# A nanobody against a DUF5655 domain-containing protein

The nanobody covers a patch of strands and flanking loops on its target, a DUF5655 domain-containing protein. The surface mixes basic and acidic side chains with a few hydrophobic ones. Every structure and outcome here is computed, and none is measured.

Target sequence: MERAKVLSDIAVKVWEAPKLEKEVLDLYRPNSKGKANYTIDDYPFLSPKSSSYVKEIRKLFDALRKEVLAIDEVVVEEHLKRYIAFKAETNFVDVVPQSKRLRLSLNMPFTEIHDPKEMCEDVSNVGRWGNGDVEIGFSDIKELPYIMNLIRQSFERQMTNEDEE

Starting nanobody: QVQLQESGGGLVQAGGSLRLSCAASGSISRNSWMTWYRQAPGKQREWVATMKNDGSTEYASSVEGRFTLSRDNAKNTVYLQMNSLKPEDTAVYYCNLDRLRGEYWGQGTQVTVSS

Computed backbone of the complex, before any changes:
């Protein structure tokens, strides 16, 4: 093991460990009401009451939410421990709020998505939160039309698979 | 499991220049942000400069006009060109990579600016 790698791992643990451990534990804890339903206020980056609140990320989420719910009347929003899901029959897009972006997971194979700007990442071979093999970051409101095109592909694929049954 | 390695620090006279490098062991994706921070002894960590996923850059007011970010995608490396260095730029400089799958820190590289 190279000395630089060992020293880097030690420095991160010393400098960031108490903060990172607490933030990670807070993400995985049930809320103070036990296994009660989650709400938008349970996501630290989206909640104005949280010390980790990021106003710009909340603005991105509110804009995204409006567009996704408008895709079809069957679409419902569900708040889960680690992510926010938008569902028709099942999840077609999952949202993980982060400090610099919304991480989106699309429930479709990476080989099936039409992504001419090559903004999506193939995560079929890595661990992930949420469903699907496609991930992308949404970090600027100007990206919203393109992001929505990708999300609609996931929605339409789910509805097409239902028809094939 | 991305590892970051900073390099290019050292001792330089005031008014001089240094170029810091942050090399990533894996691909830097279009969804990644690269940020330089610095920390002088006894002081809080200070944000210096960020390169966003679209390549746009932002700088702290204390360094704007003197420091410039760039990147070499073939080498998975981001650079911080530091010109017109001042004694108050003396610090350990840390590279941070914020990806969809996690946030990674380098070990730091010392920059010392003598008068």
């Amino acid at each position: 093991m190279e000395r630089a790698k060992v020293l880097s791992d030690i420095a991160v643990k010393v400098w960031e460990a108490p903060k990172l451990e607490k933030e990670v534990l807070d993400l995985y804890r049930p809320n103070s009401k036990g296994k009660a339903n989650y709400t938008i206020d349970d996501y630290p980056f989206l909640s104005p009451k949280s010390s980790s609140y990021v106003k710009e990320i909340r603005k991105l989420f509110d804009a995204l939410r409006k567009e996704v719910l408008a895709i079809d009347e069957v679409v419902v929003e569900e708040h889960l421990k680690r992510y926010i899901a938008f569902k028709a029959e099942t999840n077609f897009v999952d949202v993980v709020p982060q400090s610099k972006r919304l991480r989106l997971s699309l429930n479709m194979p990476f080989t099936e998505i039409h992504d001419p700007k090559e903004m999506c990442e193939d995560v079929s071979n890595v661990g992930r939160w949420g469903n699907g093999d496609v991930e992308i970051g949404f970090s600027d409101i100007k990206e919203l039309p393109y992001i929505m095109n990708l999300i609609r592909q996931s929605f339409e694929r789910q509805m097409t698979n239902e028809d094939e049954e | 499991q991305v590892q970051l390695q900073e390099s290019g620090g050292g001792l330089v006279q005031a008014g001089g220049s240094l170029r810091l490098s942050c090399a990533a062991s894996g691909s830097i994706s279009r969804n990644s942000w690269m940020t330089w921070y610095r920390q002088a002894p006894g002081k809080q960590r200070e944000w210096v400069a960020t390169m966003k996923n679209d390549g746009s850059t932002e700088y702290a007011s204390s360094v704007e006009g003197r420091f410039t970010l760039s990147r070499d995608n073939a080498k998975n490396t981001v650079y911080l060109q530091m010109n017109s260095l001042k004694p108050e730029d003396t610090a350990v400089y840390y590279c941070n990579l914020d990806r969809l799958r996690g946030e990674y820190w380098g070990q730091g590289t010392q920059v010392t600016v003598s008068s």

Numbering runs sequentially along each chain, without an antibody scheme. In the starting model, the binder's CDR1 reaches target Glu121, CDR2 meets target Ser139, and CDR3 lies against target Lys100, Arg101, Arg103 and Glu135. Each step makes substitutions in the parent sequence, meaning the best binder so far, and is compared with it.

## Step 1: N31L and L100V

Let's talk about N31L with L100V: the pair is predicted to hurt binding badly. Binder Asn31, in CDR1, hydrogen-bonds to target Glu121 and the backbones of Met119 and Gly137, while binder Leu100, in CDR3, nestles among target Arg101, Arg103, Glu121, Glu135 and Ile136. The variant has no reliable pose. Leucine cannot supply the amide's bonds and valine has less reach, so either could be responsible.

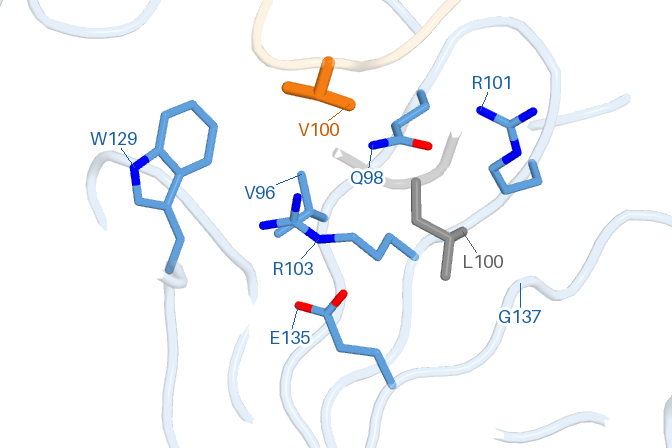
L100V overlaid on the parent's pose near target Arg101, Arg103 and Glu135, with the old side chain gray, the new one orange and target residues blue. Dashes in these pictures mark polar contacts in a single prediction; only those that persist from model to model count as bonds in the text.

## Step 2: D98G and R99Q

The computed outcome of D98G with R99Q is an about equally stable complex, so the parent sequence stays. In CDR3, Gly98 gives up the aspartate's salt bridges to target Lys100 and Arg101 but keeps a backbone hydrogen bond to the latter, which Gln99 only grazes. The binder shifts, losing some hydrogen bonds from its Asn31 and Asn53 while gaining contacts through its Arg30, Trp33 and Leu100, which may compensate.

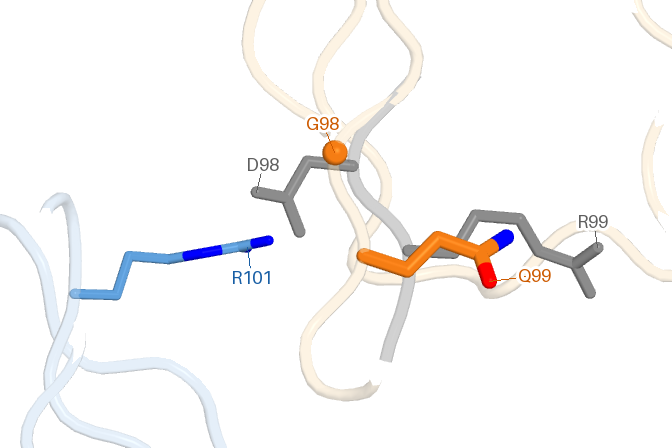
D98G and R99Q beside target Arg101, with the parent overlaid on the new pose.

## Step 3: D98A and L100Y

Once D98A and L100Y are introduced, the predicted interaction weakens sharply, and the binder cannot be placed with confidence. Since losing binder Asp98 is tolerated in step 2, suspicion falls on the tyrosine, which may be too bulky for the leucine's niche.

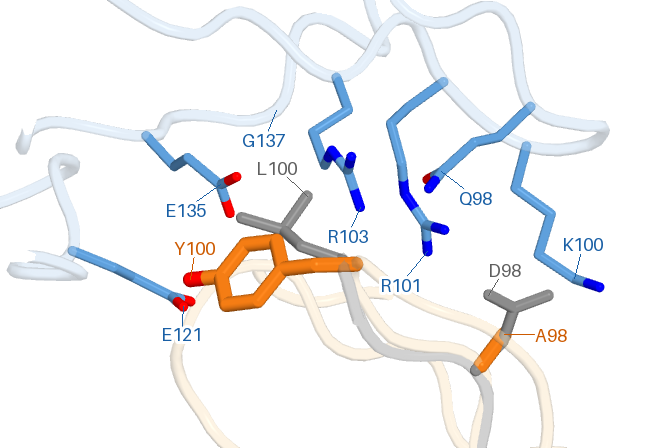
L100Y and D98A overlaid on the parent's pose, near target Lys100, Arg101 and Glu135.

## Step 4: R30N and N53D

R30N with N53D is likely a major setback, with no convincing complex predicted. Binder Arg30 only brushes target Lys117 and Glu118, while binder Asn53 hydrogen-bonds to target Ser139. Both substitutions make the binder more negative, perhaps unfavorably near target Glu118 and Glu143.

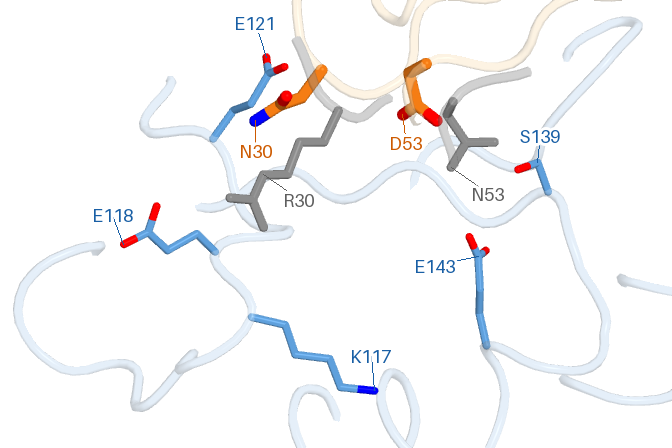
R30N and N53D with target Lys117, Glu118, Ser139 and Glu143.

## Step 5: R99Q and L100Q

For R99Q with L100Q, modelled binding worsens greatly and the pose becomes uncertain. R99Q is tolerated in step 2, so L100Q is the likelier cause: it puts a polar amide where leucine packs among the target's long side chains.

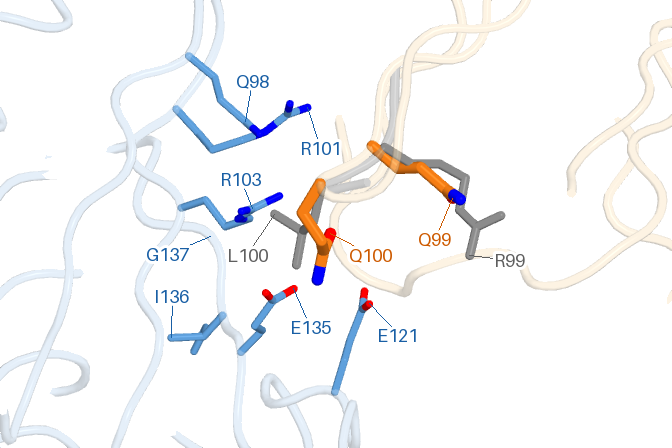
L100Q and R99Q overlaid on the parent's pose, near target Arg101, Glu135 and Ile136.

## Step 6: R99S and R101Y

Predicted binding under R99S and R101Y is severely impaired, leaving no dependable pose. The binder's Arg101, although close to positively charged target Arg103, forms a salt bridge with target Glu135, rests on Val126 and hydrogen-bonds to the Gly127 backbone. Tyrosine cannot replace that charge pairing, though Ser99 may share the blame.

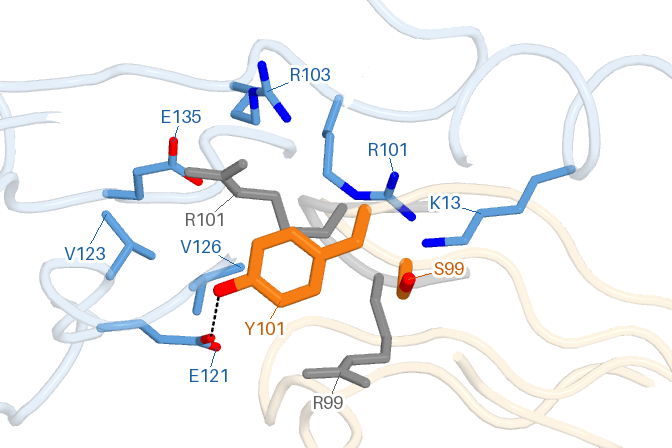
R101Y and R99S with target Arg103, Val126 and Glu135.

## Step 7: S32A and W33F

Let's talk about S32A with W33F: the pair is predicted to help binding, and both join the parent sequence. In CDR1, Trp33 lies against target Lys100; the smaller Phe33 keeps that contact and adds target Ser139. Binder residue 32 has no lasting contact in either form. The pose shifts, bringing binder Asp54 near the like-charged target Asp140, so a better-seated ring may outweigh some repulsion, although neither substitution is tested alone.

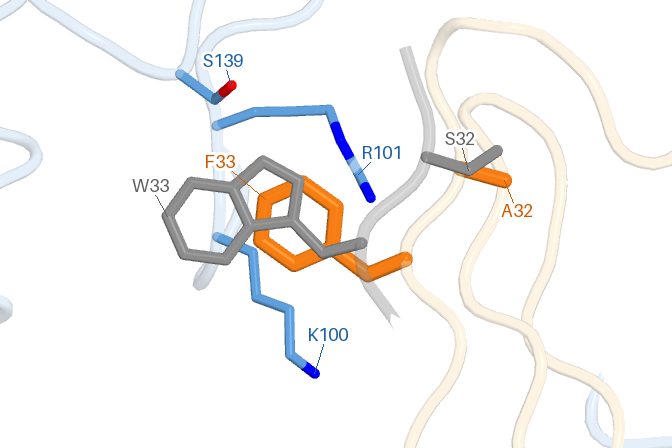
W33F and S32A with target Lys100, Arg101 and Ser139.

## Step 8: S29K and F33D

The computed outcome of S29K with F33D is a strongly destabilized complex with no clear geometry. Binder Ser29 hydrogen-bonds to target Glu121, and lysine, despite its complementary charge, may be too long there. Aspartate at 33 could in principle pair with target Lys100, but it removes the ring that packs there.

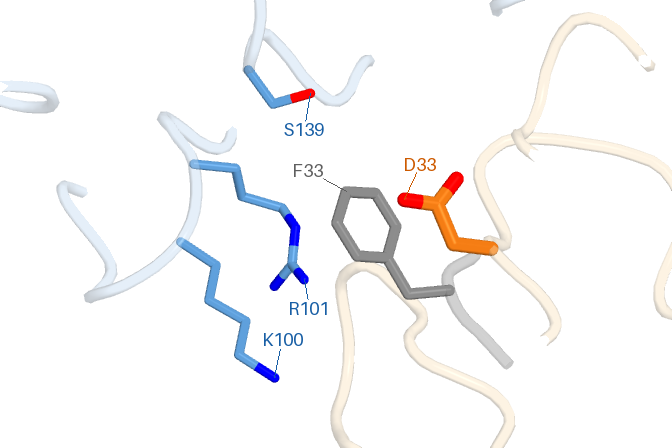
F33D with target Lys100, Arg101 and Ser139.

## Step 9: R30L and L100N

Once R30L and L100N are introduced, the modelled interaction weakens drastically, and no trustworthy pose emerges. Binder Arg30 now hydrogen-bonds to the backbone of target Lys117, which a leucine side chain cannot do. Asparagine at 100 is roughly leucine's size but polar, and probably packs poorly in its place.

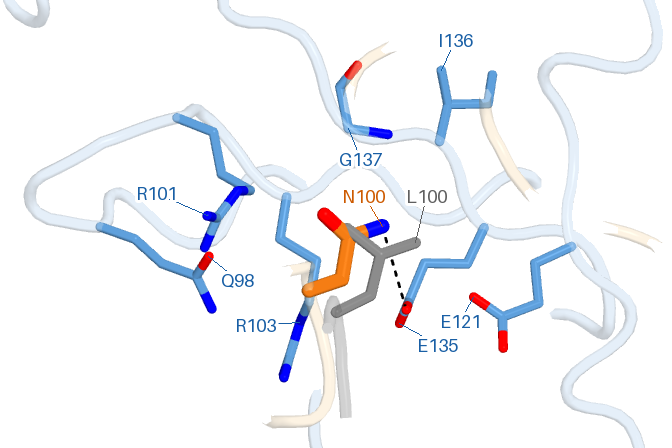
L100N among target Arg101, Arg103, Glu121 and Glu135.

## Step 10: M34V and N53P

M34V with N53P is a predicted improvement, and both are carried forward. Binder Asn53, which in this parent hydrogen-bonds to target Glu143, becomes a proline that just skims target Ser139. Binder residue 34 makes no steady contact before or after. In the shifted pose, binder Arg30 packs against target Met119 and binder Phe33 gains target Arg101. The benefit may be indirect, through the shape or stiffness of CDR1 and CDR2.

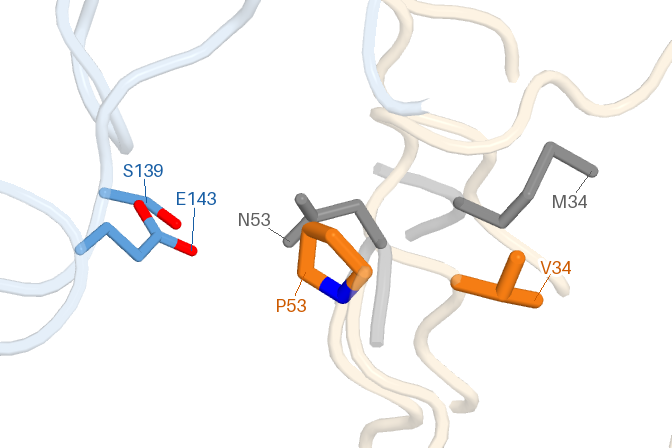
N53P and M34V with target Ser139 and Glu143.

## Step 11: N31L and F33N

For N31L with F33N, predicted binding worsens greatly, and the binder finds no definite placement. Position 31 loses the amide that bonds to target Met119, Glu121 and Gly137, and position 33 loses the ring lying on target Lys100, Arg101 and Ser139. Either loss might suffice.

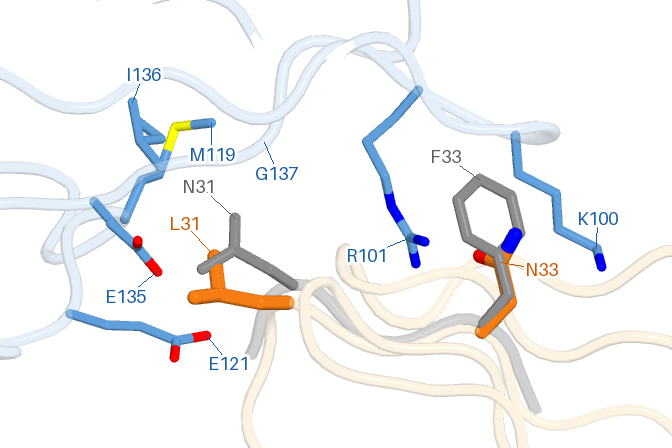
N31L and F33N overlaid on the parent's pose, near target Lys100, Met119 and Glu121.

## Step 12: R99W and R101Y

Computed binding under R99W and R101Y is heavily impaired, with no credible pose. Binder Arg99 hardly touches the target, though tryptophan adds bulk. As in step 6, losing the salt bridge from binder Arg101 to target Glu135 is a plausible cause.

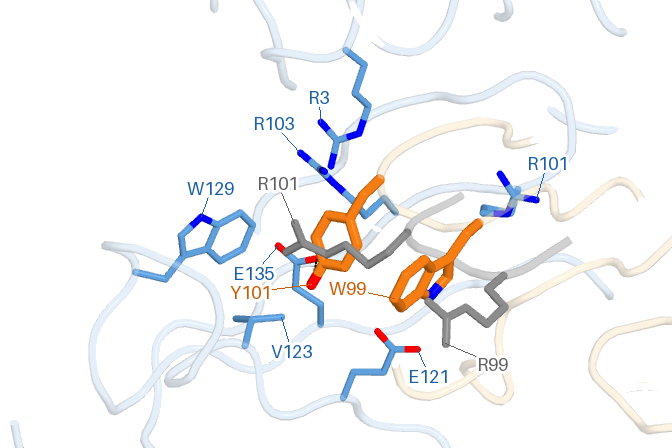
R101Y and R99W with target Arg103, Val123 and Glu135.

## Step 13: R30W and P53Q

Let's talk about R30W with P53Q: the pair is expected to hurt binding badly. Tryptophan may not fit where binder Arg30 lies against target Met119, and glutamine releases the proline's constraint on CDR2. Without a reliable pose, the contacts cannot settle the matter.

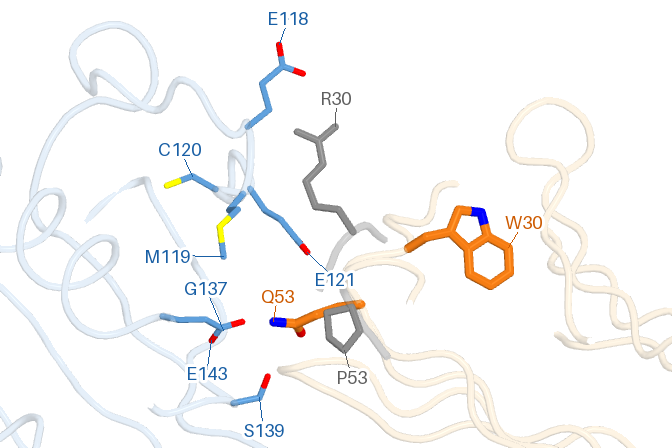
P53Q and R30W overlaid on the parent's pose, near target Met119, Ser139 and Glu143.

## Step 14: R101F and G102D

The predicted outcome of R101F with G102D is a much less stable complex. Binder Phe101 packs against target Arg103, Val123, Arg128 and Glu135, but the salt bridge to Glu135 and the hydrogen bond to Gly127 are gone. Binder Asp102 makes no steady contact, though replacing glycine may strain CDR3. As the pose shifts, binder Arg30 leaves target Met119, and binder Asn31 loses its backbone bond to target Arg101.

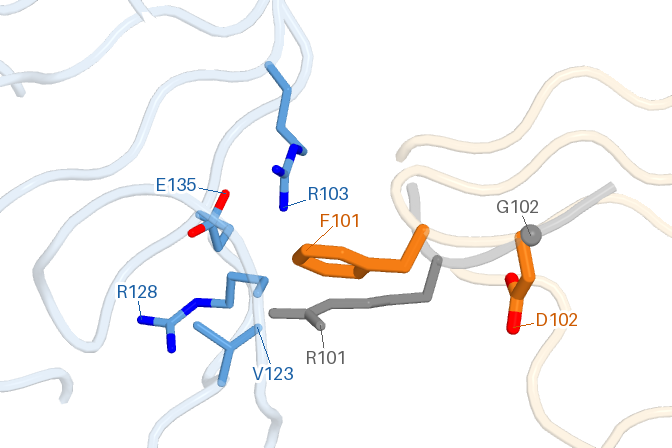
R101F and G102D near target Arg103, Val123, Arg128 and Glu135, with the parent overlaid on the new pose.

## Step 15: S29F and D98Y

Once S29F and D98Y are introduced, the computed interaction weakens severely and the docking is unresolved. Phenylalanine removes the hydroxyl facing target Glu121, and tyrosine removes the charge facing target Lys100 and Arg101. Given step 2, crowding by the rings or the lost serine bond seems a likelier cause than charge alone.

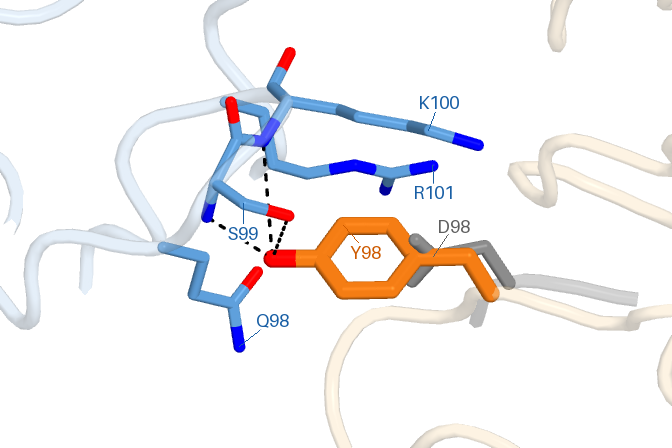
D98Y with target Gln98, Ser99, Lys100 and Arg101.

## Step 16: F33I and P53I

F33I with P53I is predicted to be a large setback. Binder Ile33 keeps only target Lys100 of the ring's three partners, and in the shifted pose binder Asn31 loses its backbone bond to target Arg101. Binder Ile53 packs against target Gly137 and Ser139, and binder Lys52 gains a salt bridge to target Asp140, but these apparently do not compensate.

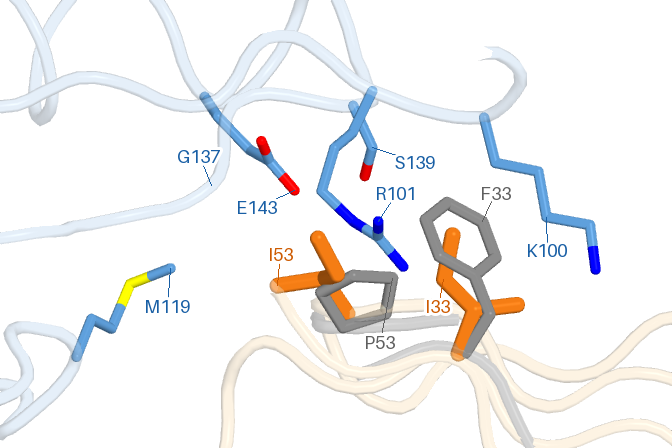
F33I and P53I near target Lys100, Gly137 and Ser139, with the parent overlaid on the new pose.

## Step 17: F33W and E103D

Modelled binding under F33W and E103D is impaired, though less drastically. The restored tryptophan touches target Lys100 and Ser139 but not Arg101, which also loses its bond to the binder's Asn31 backbone as the pose shifts. Binder residue 103 has no stable contact either way, so the larger ring is the more probable cause, consistent with step 7.

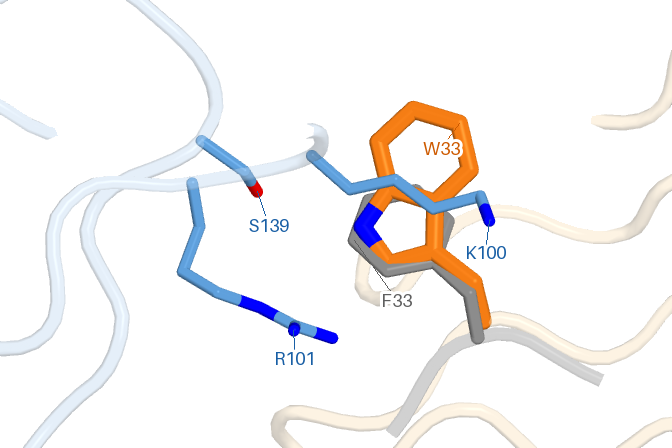
F33W with target Lys100, Arg101 and Ser139.

## What this target wants from a binder

The best design comes from step 10 and carries S32A, W33F, M34V and N53P. It is predicted to bind far better than the start, with a confidently modelled interface.

Final sequence: QVQLQESGGGLVQAGGSLRLSCAASGSISRNAFVTWYRQAPGKQREWVATMKPDGSTEYASSVEGRFTLSRDNAKNTVYLQMNSLKPEDTAVYYCNLDRLRGEYWGQGTQVTVSS

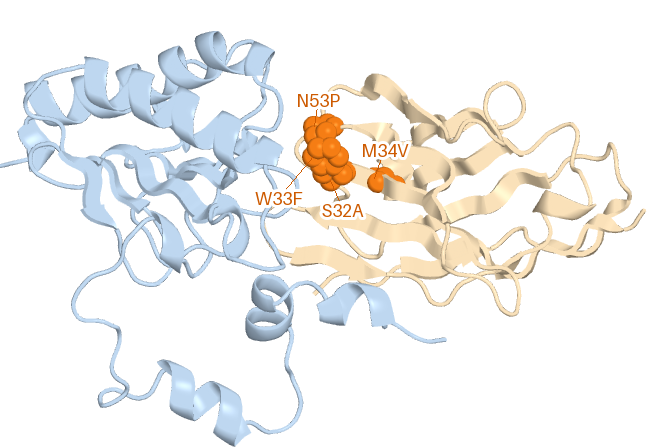
The final complex, with the target pale blue, the binder pale orange and side chains that differ from the start as orange spheres.

In CDR3, the predictions favor leucine at 100, packed among the target's charged side chains and Ile136, and arginine at 101, paired with target Glu135. Binder Asp98 complements target Lys100 and Arg101, although one variant does without it.

In CDR1, they favor compact hydrogen-bonding residues, Ser29 and Asn31, facing target Glu121, arginine at 30 against target Met119, and phenylalanine at 33 across target Lys100, Arg101 and Ser139. Binder Ala32, Val34 and Pro53 accompany the gains with little direct contact.

Because the substitutions come in pairs, individual preferences remain inferences. The predictions argue against polar, smaller or aromatic replacements for binder Leu100, aromatics at 101, leucine at 31, nonaromatic residues at 33, and shifts that pull the binder's Asn31 backbone away from target Arg101.